Engineer: The target is a DUF1905 domain-containing protein from Erythrobacteraceae: MQGEVVSVTGELLGWRNDAGMLATYLKITGEAAQDISAHELHARITSGKRRGFGSVKVEARIGESSWTTSVFPQDEGWFLPVKAAVRRAEALEEGTTTSAEITLL

The starting nanobody, numbered sequentially along its chain, is: QVQLVESGGGLVQPGGSLRLSCAASGSISRFLAVGWYRQAPGEQRESVASMTFLGEINYADSVKGRFTISRDNAKNTVALQMNSLKPEDTAVYYCHAVESLDTGLEHYWGQGTQVTVSS

Co-folded model of the target and the binder:
């Protein structure tokens, strides 16, 4: 359960709130999404409860940056929020293609 | 600081309905996700219903078909319509939100509103 790693490569997508603050995320599809979904299902069956927002707790790594966060469901896949501190440290912008390693917790 | 304030809790007979509302001090459009948790005495908190900024809605199996989450951006509120209430729905219900900040995910919780389903 803990320690499973999935890899994601994709375009950093963005959204802006009413105050104009940018938040970014990576969409997770395909085999990586299937692995996360299997992990979530196993955890839910074991505990008998769904985590808040249907999320899965993870450790994410992009380049030299690692941080603890969650992935959230979207359609038949997931998305990973990428915080601004990581964007700055790794010189990422909205639209940049990047890779993340995601350790399922 | 974002504050979440729940309302609409109370005492209701089995089979009855209640509508919970969560008002946010800031714009709810800032949240990556919003939703409702509940906690009965002696139990762990459980997620009841949630909605992400991309429109994905999730319900606990125990409430599916009976509860409906909705948001009203104009009123800056998130609501939980609870129908066909059962004694096992008795709990404190908390509004919960998460925002993606520079430092990571920031979680906000309301103070909770009591729902009691009893004869």
């Amino acid at each position: 359960m803990q320690g499973e790693v999935v890899s994601v490569t994709g375009e950093l997508l963005g959204w802006r709130n009413d105050a104009g603050m940018l938040a970014t995320y990576l969409k997770i599809t395909g085999e990586a999404a299937q692995d996360i979904s299997a992990h979530e299902l196993h955890a839910r069956i074991t505990s008998g409860k769904r985590r808040g927002f249907g999320s899965v707790k993870v450790e994410a790594r992009i380049g030299e940056s690692s941080w603890t966060t969650s992935v959230f469901p979207q359609d038949e896949g997931w998305f990973l929020p990428v915080k601004a501190a990581v964007r700055r440290a790794e010189a990422l912008e909205e639209g940049t293609t990047t890779s993340a390693e995601i350790t399922l917790l | 600081q974002v504050q979440l304030v729940e309302s609409g809790g109370g005492l209701v007979q089995p089979g009855g309905s209640l509508r919970l509302s969560c008002a946010a001090s800031g714009s709810i459009s800032r949240f990556l996700a919003v939703g409702w948790y509940r906690q009965a005495p002696g139990e762990q908190r459980e997620s009841v219903a949630s909605m992400t900024f991309l429109g994905e809605i999730n319900y606990a199996d125990s409430v599916k078909g009976r509860f409906t989450i909705s948001r009203d951006n104009a009123k800056n509120t998130v609501a939980l319509q609870m129908n066909s209430l059962k004694p096992e729905d008795t709990a404190v219900y908390y509004c919960h939100a998460v925002e993606s900040l520079d430092t990571g995910l920031e979680h906000y919780w309301g103070q909770g509103t009591q729902v009691t389903v009893s004869s």

Where does it sit?

Analyst: It covers strands bearing target W15, Y25, F72, F79 and P81, the loop around target F53, and the helix holding A84, A85 and R88. All structures and outcomes here are computed, not measured.

Engineer: What does D102E do in CDR3?

Analyst: Computed binding stays about level. Both acids pack on target A84 and form a salt bridge with R88, so the extra length changes little.

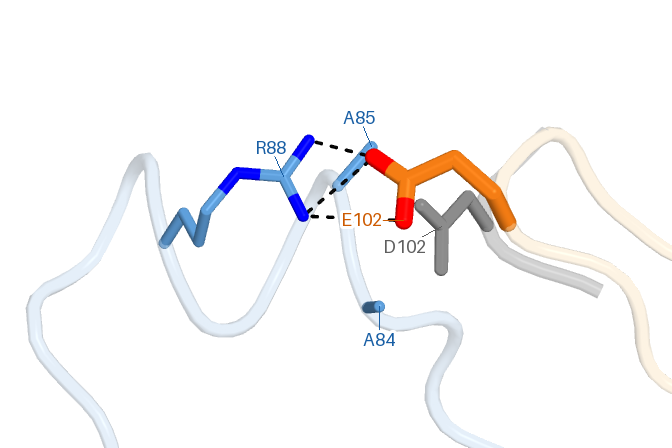
D102E beside target A84, A85 and R88, with the old side chain gray, the new one orange and target residues blue. Throughout, dashed lines are the polar contacts of just the one model drawn; some don't hold up in repeat predictions, and the text doesn't count them.

Engineer: And E56Y, in CDR2?

Analyst: Computed binding goes up, making this the running best. Tyrosine keeps the packing on target P73 and Q74. It gives up a hydrogen bond to the D75 backbone, but also removes a negative charge beside that aspartate, which probably relieves repulsion.

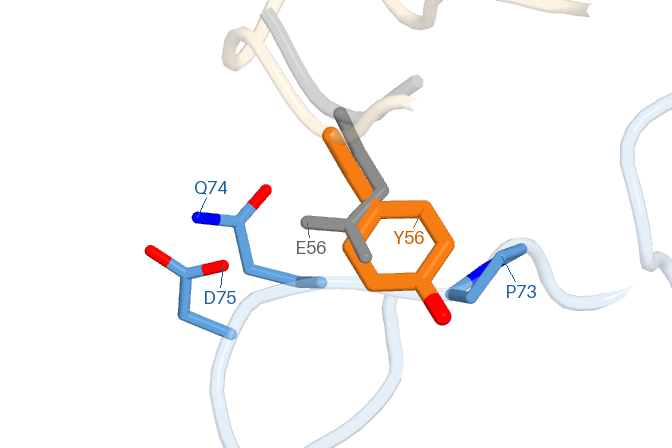
E56Y with target P73, Q74 and D75.

Engineer: What about V34N+G35F?

Analyst: Computed binding goes down. Both original residues only graze target F53. N34 makes no lasting contact, while F35 packs on target F53 and F72 and binder A33 loses its hold on the former. The ring may crowd its neighbors, though either substitution could be responsible.

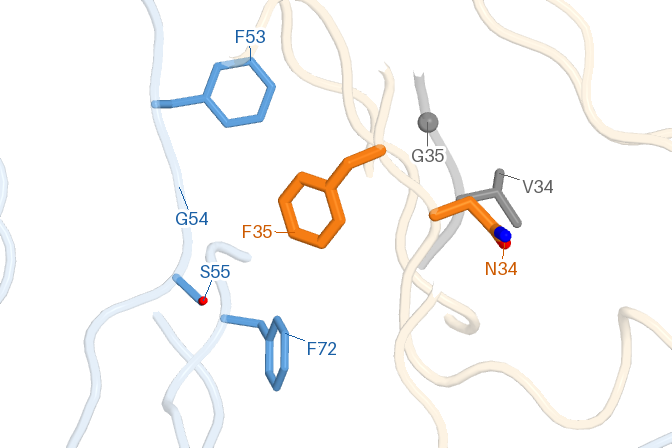
V34N+G35F near target F53, G54 and F72.

Engineer: How does F53H fare in the binder's CDR2?

Analyst: It sends computed binding down. Phenylalanine packs on target W15, Y25 and F79, whereas histidine misses Y25. A smaller, more polar ring seems to suit this aromatic patch less well.

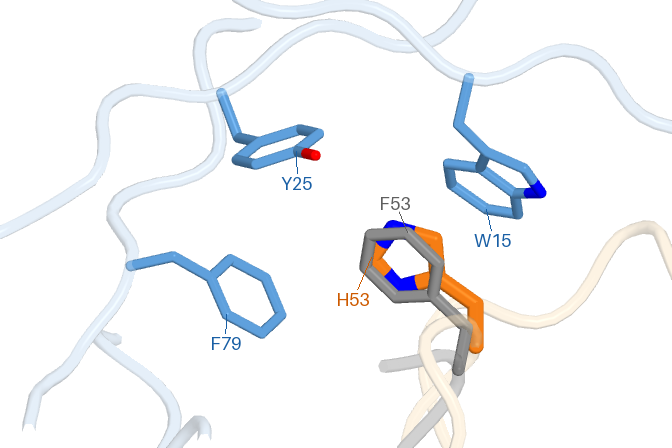
Binder F53H with target W15, Y25 and F79.

Engineer: And V98A+L105K in CDR3?

Analyst: Computed binding goes down sharply. V98 packs on target F53 and F72, and L105 on F72 and P81, but neither replacement holds a contact, and the pose shifts. Losing hydrophobic cover over F72 is a likely cause, with each substitution's share unknown.

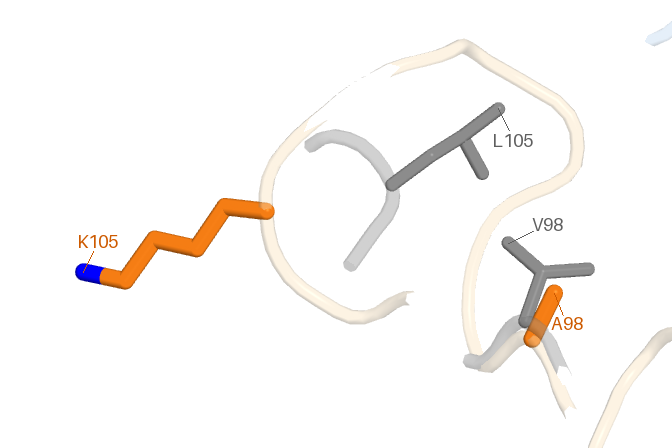
V98A+L105K, with the old binder laid onto the new pose.

Engineer: What happens with L54W?

Analyst: Down goes computed binding, by a wide margin. Tryptophan touches the same target residues as leucine, Y25, Q74 and F79, while binder F53 loses F79. The bulk may displace that neighbor, but the contacts hardly explain so large a drop.

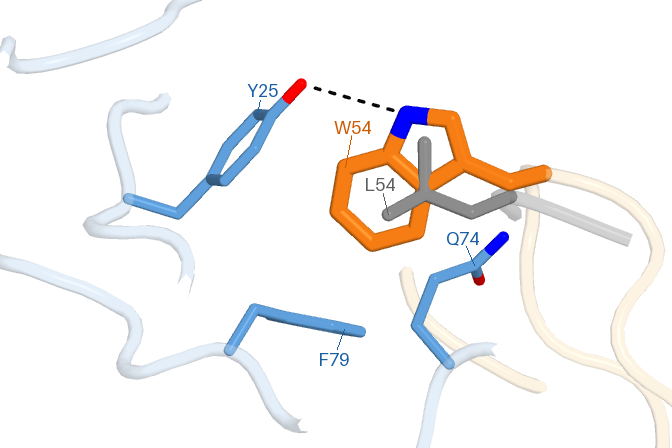
L54W with target Y25, Q74 and F79.

Engineer: And binder F53G?

Analyst: Computed binding goes far down. Glycine has no side chain to lay on target W15, Y25 and F79, and binder L54 reaching W15 does not compensate. Together with histidine, this suggests the patch needs a full hydrophobic ring.

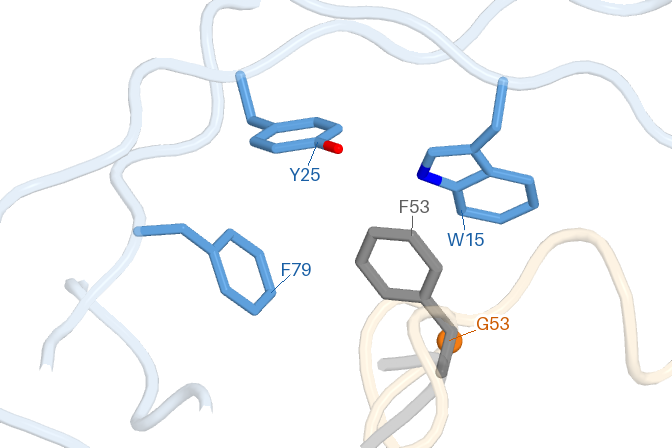
Binder F53G with target W15, Y25 and F79.

Engineer: What does L105Y do?

Analyst: Computed binding goes down steeply. Leucine rests on target F72 and P81, but with tyrosine no reliable pose emerges. The larger, hydroxyl-bearing ring may not fit, though there are no dependable contacts to check.

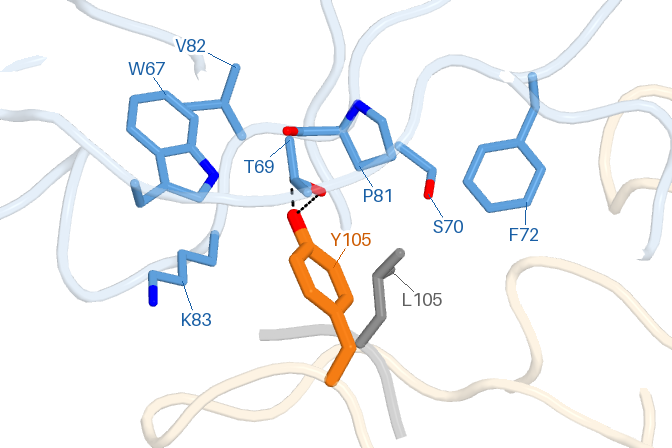
L105Y near target S70, F72 and P81.

Engineer: How about S100L, also in CDR3?

Analyst: Computed binding goes up, and this mutant becomes the running best. Serine only brushes target W15, A23 and P81, while leucine packs on A23, P81 and K83. It probably fills a nonpolar space that serine leaves open.

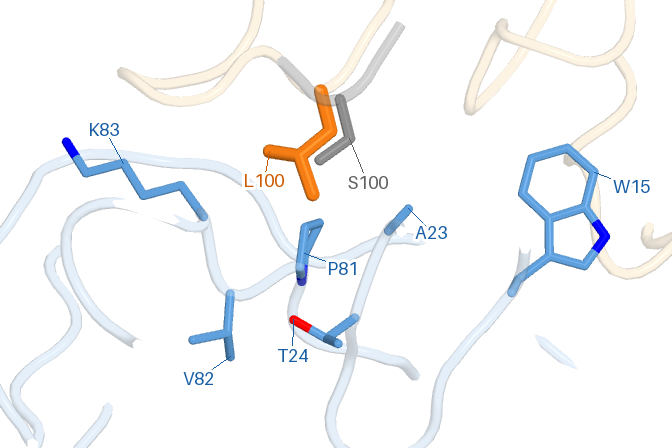
S100L with target W15, A23, P81 and K83.

Engineer: And V34L?

Analyst: There is no real change in computed binding. Leucine, like valine, scarcely reaches target F53, so this side chain appears to offer the interface little.

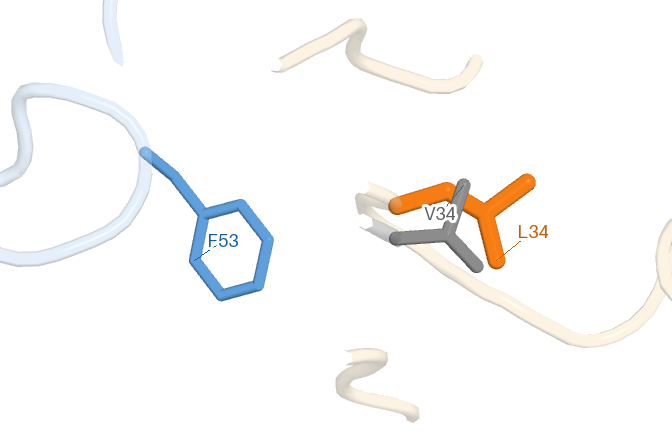
V34L near target F53.

Engineer: What comes of S27T+L105Y?

Analyst: Computed binding goes a long way down. The pose is too uncertain to say what replaces the hydrogen bond from S27 to target D18, or the packing of L105 on F72. L105Y does the same alone, so this says little about S27T.

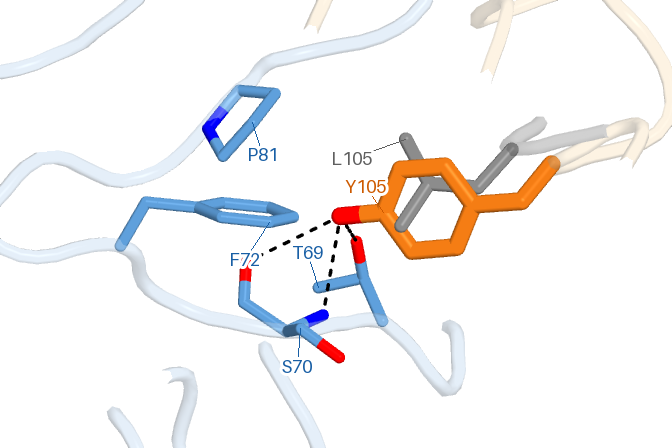
L105Y from this pair, near target S70, F72 and P81.

Engineer: And L32Y, in CDR1?

Analyst: It drives computed binding sharply down. Tyrosine keeps target F79 and P81, packs on W15 and A23, and hydrogen-bonds to the T24 backbone. However, it loses leucine's contact with F72, and binder S29 lets go of D18. The new contacts may come at the expense of the loop's fit.

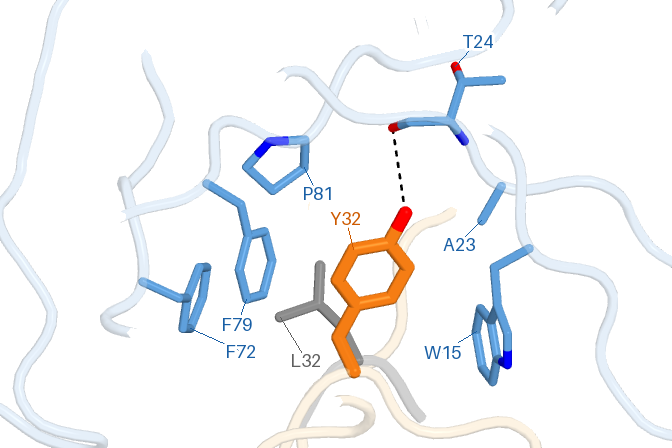
L32Y among target W15, A23, T24, F72, F79 and P81.

Engineer: What about S29H+D102V?

Analyst: Computed binding holds about steady. Histidine drops serine's hydrogen bond to the target D18 backbone. Valine loses the R88 salt bridge but makes backbone hydrogen bonds with A84 and A85. Neither lost interaction looks essential.

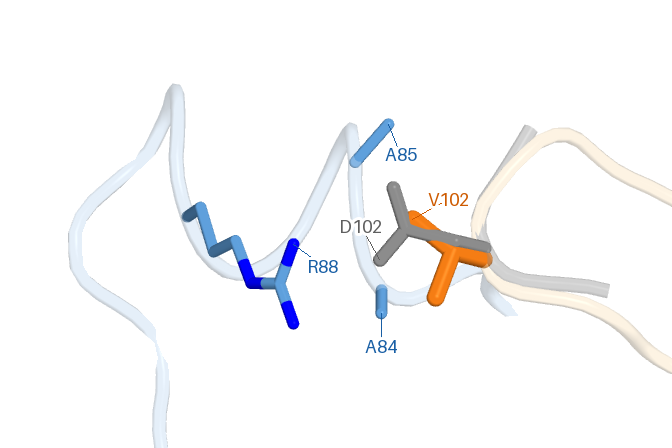
D102V from this pair, with target A84, A85 and R88.

Engineer: And S50K, in CDR2?

Analyst: Computed binding goes down. Lysine packs on target F53, as serine does, and takes over from binder N58 in hydrogen-bonding to its backbone. A positive charge may be unwelcome against this ring, in a loop that already carries target K49, R50 and R51.

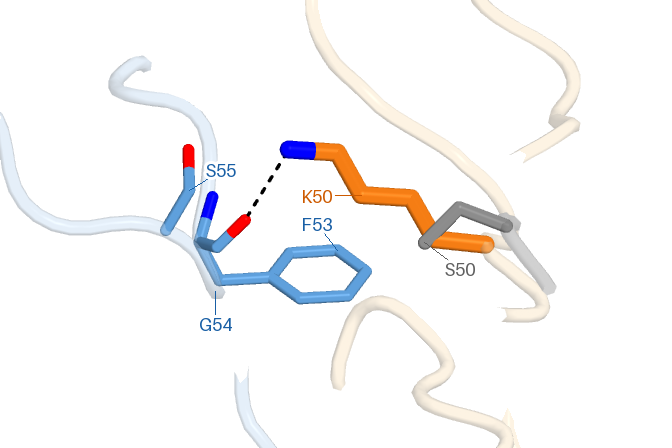
S50K with target F53, G54 and S55.

Engineer: How does S29G+Y59N fare?

Analyst: It leaves computed binding much the same. Glycine loses the hydrogen bond to target D18, again suggesting it is dispensable. Position 59 goes from no stable contact to a glancing one with target R50.

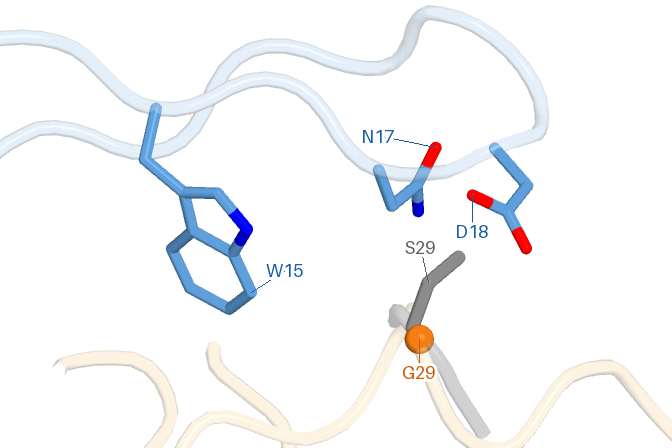
S29G from this pair, near target W15, N17 and D18.

Engineer: And G35H+D102E?

Analyst: Computed binding goes down. E102 preserves aspartate's contacts, while H35 presses on target G52 and binder N58 loses its bond to the target F53 backbone. D102E alone is neutral in the starting design, so histidine is the likelier cause, perhaps through crowding, as suspected for G35F.

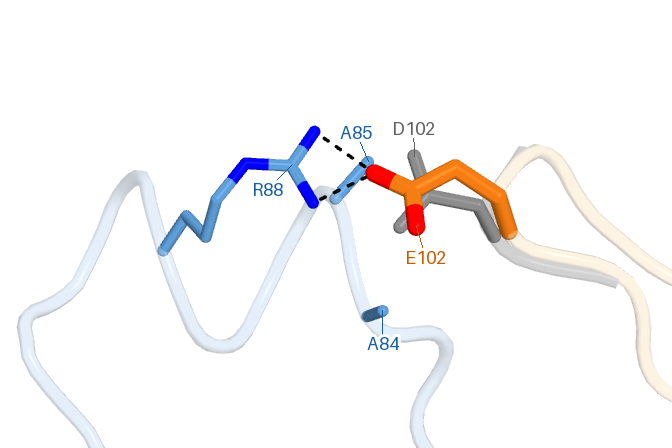
D102E from the G35H+D102E pair, with target A84, A85 and R88.

Engineer: What does S50F+D102E do?

Analyst: Computed binding goes up, giving a new running best. F50 extends serine's contact with target F53 to G54 and P73, and binder Y37 shifts its hydrogen bond from the G52 backbone to that of F53. E102 keeps the R88 salt bridge and adds a backbone bond with A84. The uncharged ring plausibly suits this surface better than lysine, but S50F never appears alone, so the gain belongs to the pair.

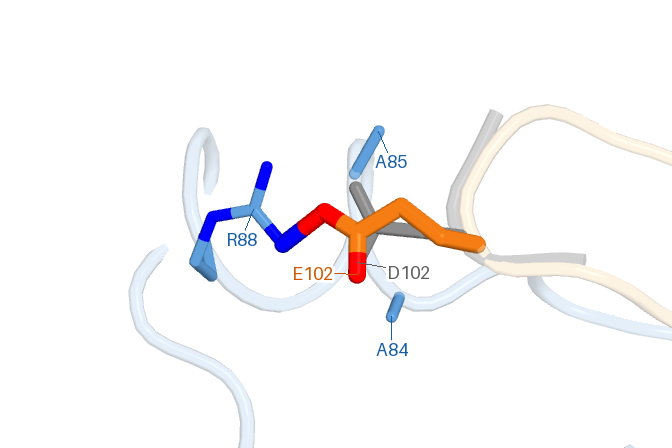
D102E from the S50F+D102E pair, with target A84, A85 and R88.

Engineer: And S29F+Y56E?

Analyst: This takes computed binding down. F29 trades a hydrogen bond for packing on target D18, and E56 puts a negative charge back beside D75. That fits the earlier E56Y result, although S29F may contribute.

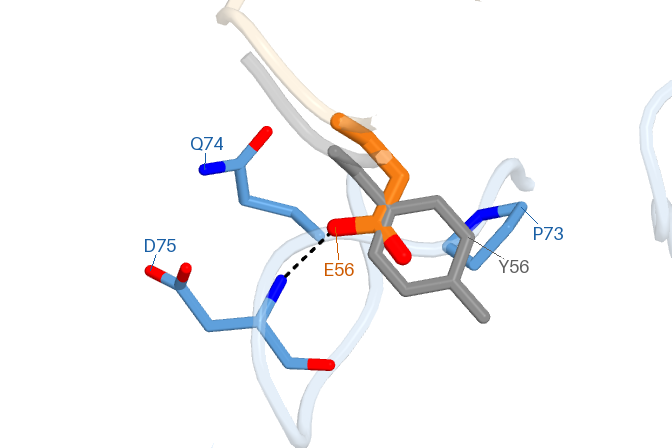
Y56E from this pair, with target P73, Q74 and D75.

Engineer: Which design is best overall?

Analyst: The one carrying S50F+E56Y+S100L+D102E. Its computed binding is far above the start's, with a confidently predicted interface.

Its sequence is: QVQLVESGGGLVQPGGSLRLSCAASGSISRFLAVGWYRQAPGEQRESVAFMTFLGYINYADSVKGRFTISRDNAKNTVALQMNSLKPEDTAVYYCHAVELLETGLEHYWGQGTQVTVSS

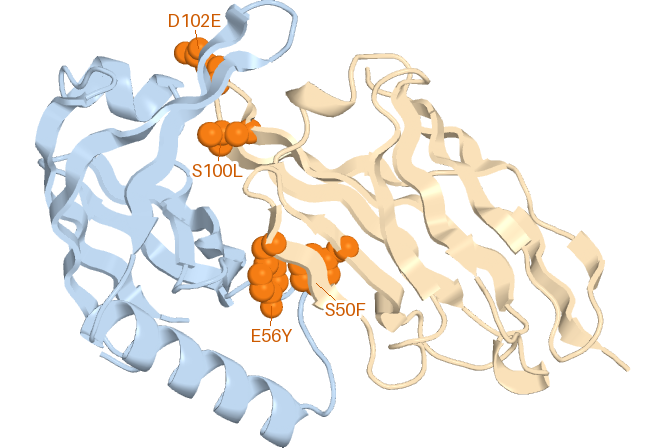
The final complex, with the target pale blue, the binder pale orange and side chains that differ from the start as orange spheres.

Engineer: So what does this target want from a binder?

Analyst: The predictions favor closely fitted hydrophobic side chains over its aromatic surface. That means phenylalanine at binder 53 on target W15, Y25 and F79, leucine beside it at 54, and L32, V98 and L105 around target F72. They also favor leucine at 100 against target P81 and K83, tyrosine at 56 beside D75 and, with E102, phenylalanine at 50 on target F53. Binder positions 29, 59 and 102 look more tolerant.

They argue against larger aromatics at binder 32, 54 and 105, a smaller or more polar residue at 53, an acid at 56, lysine at 50 and, less certainly, bulk at 35.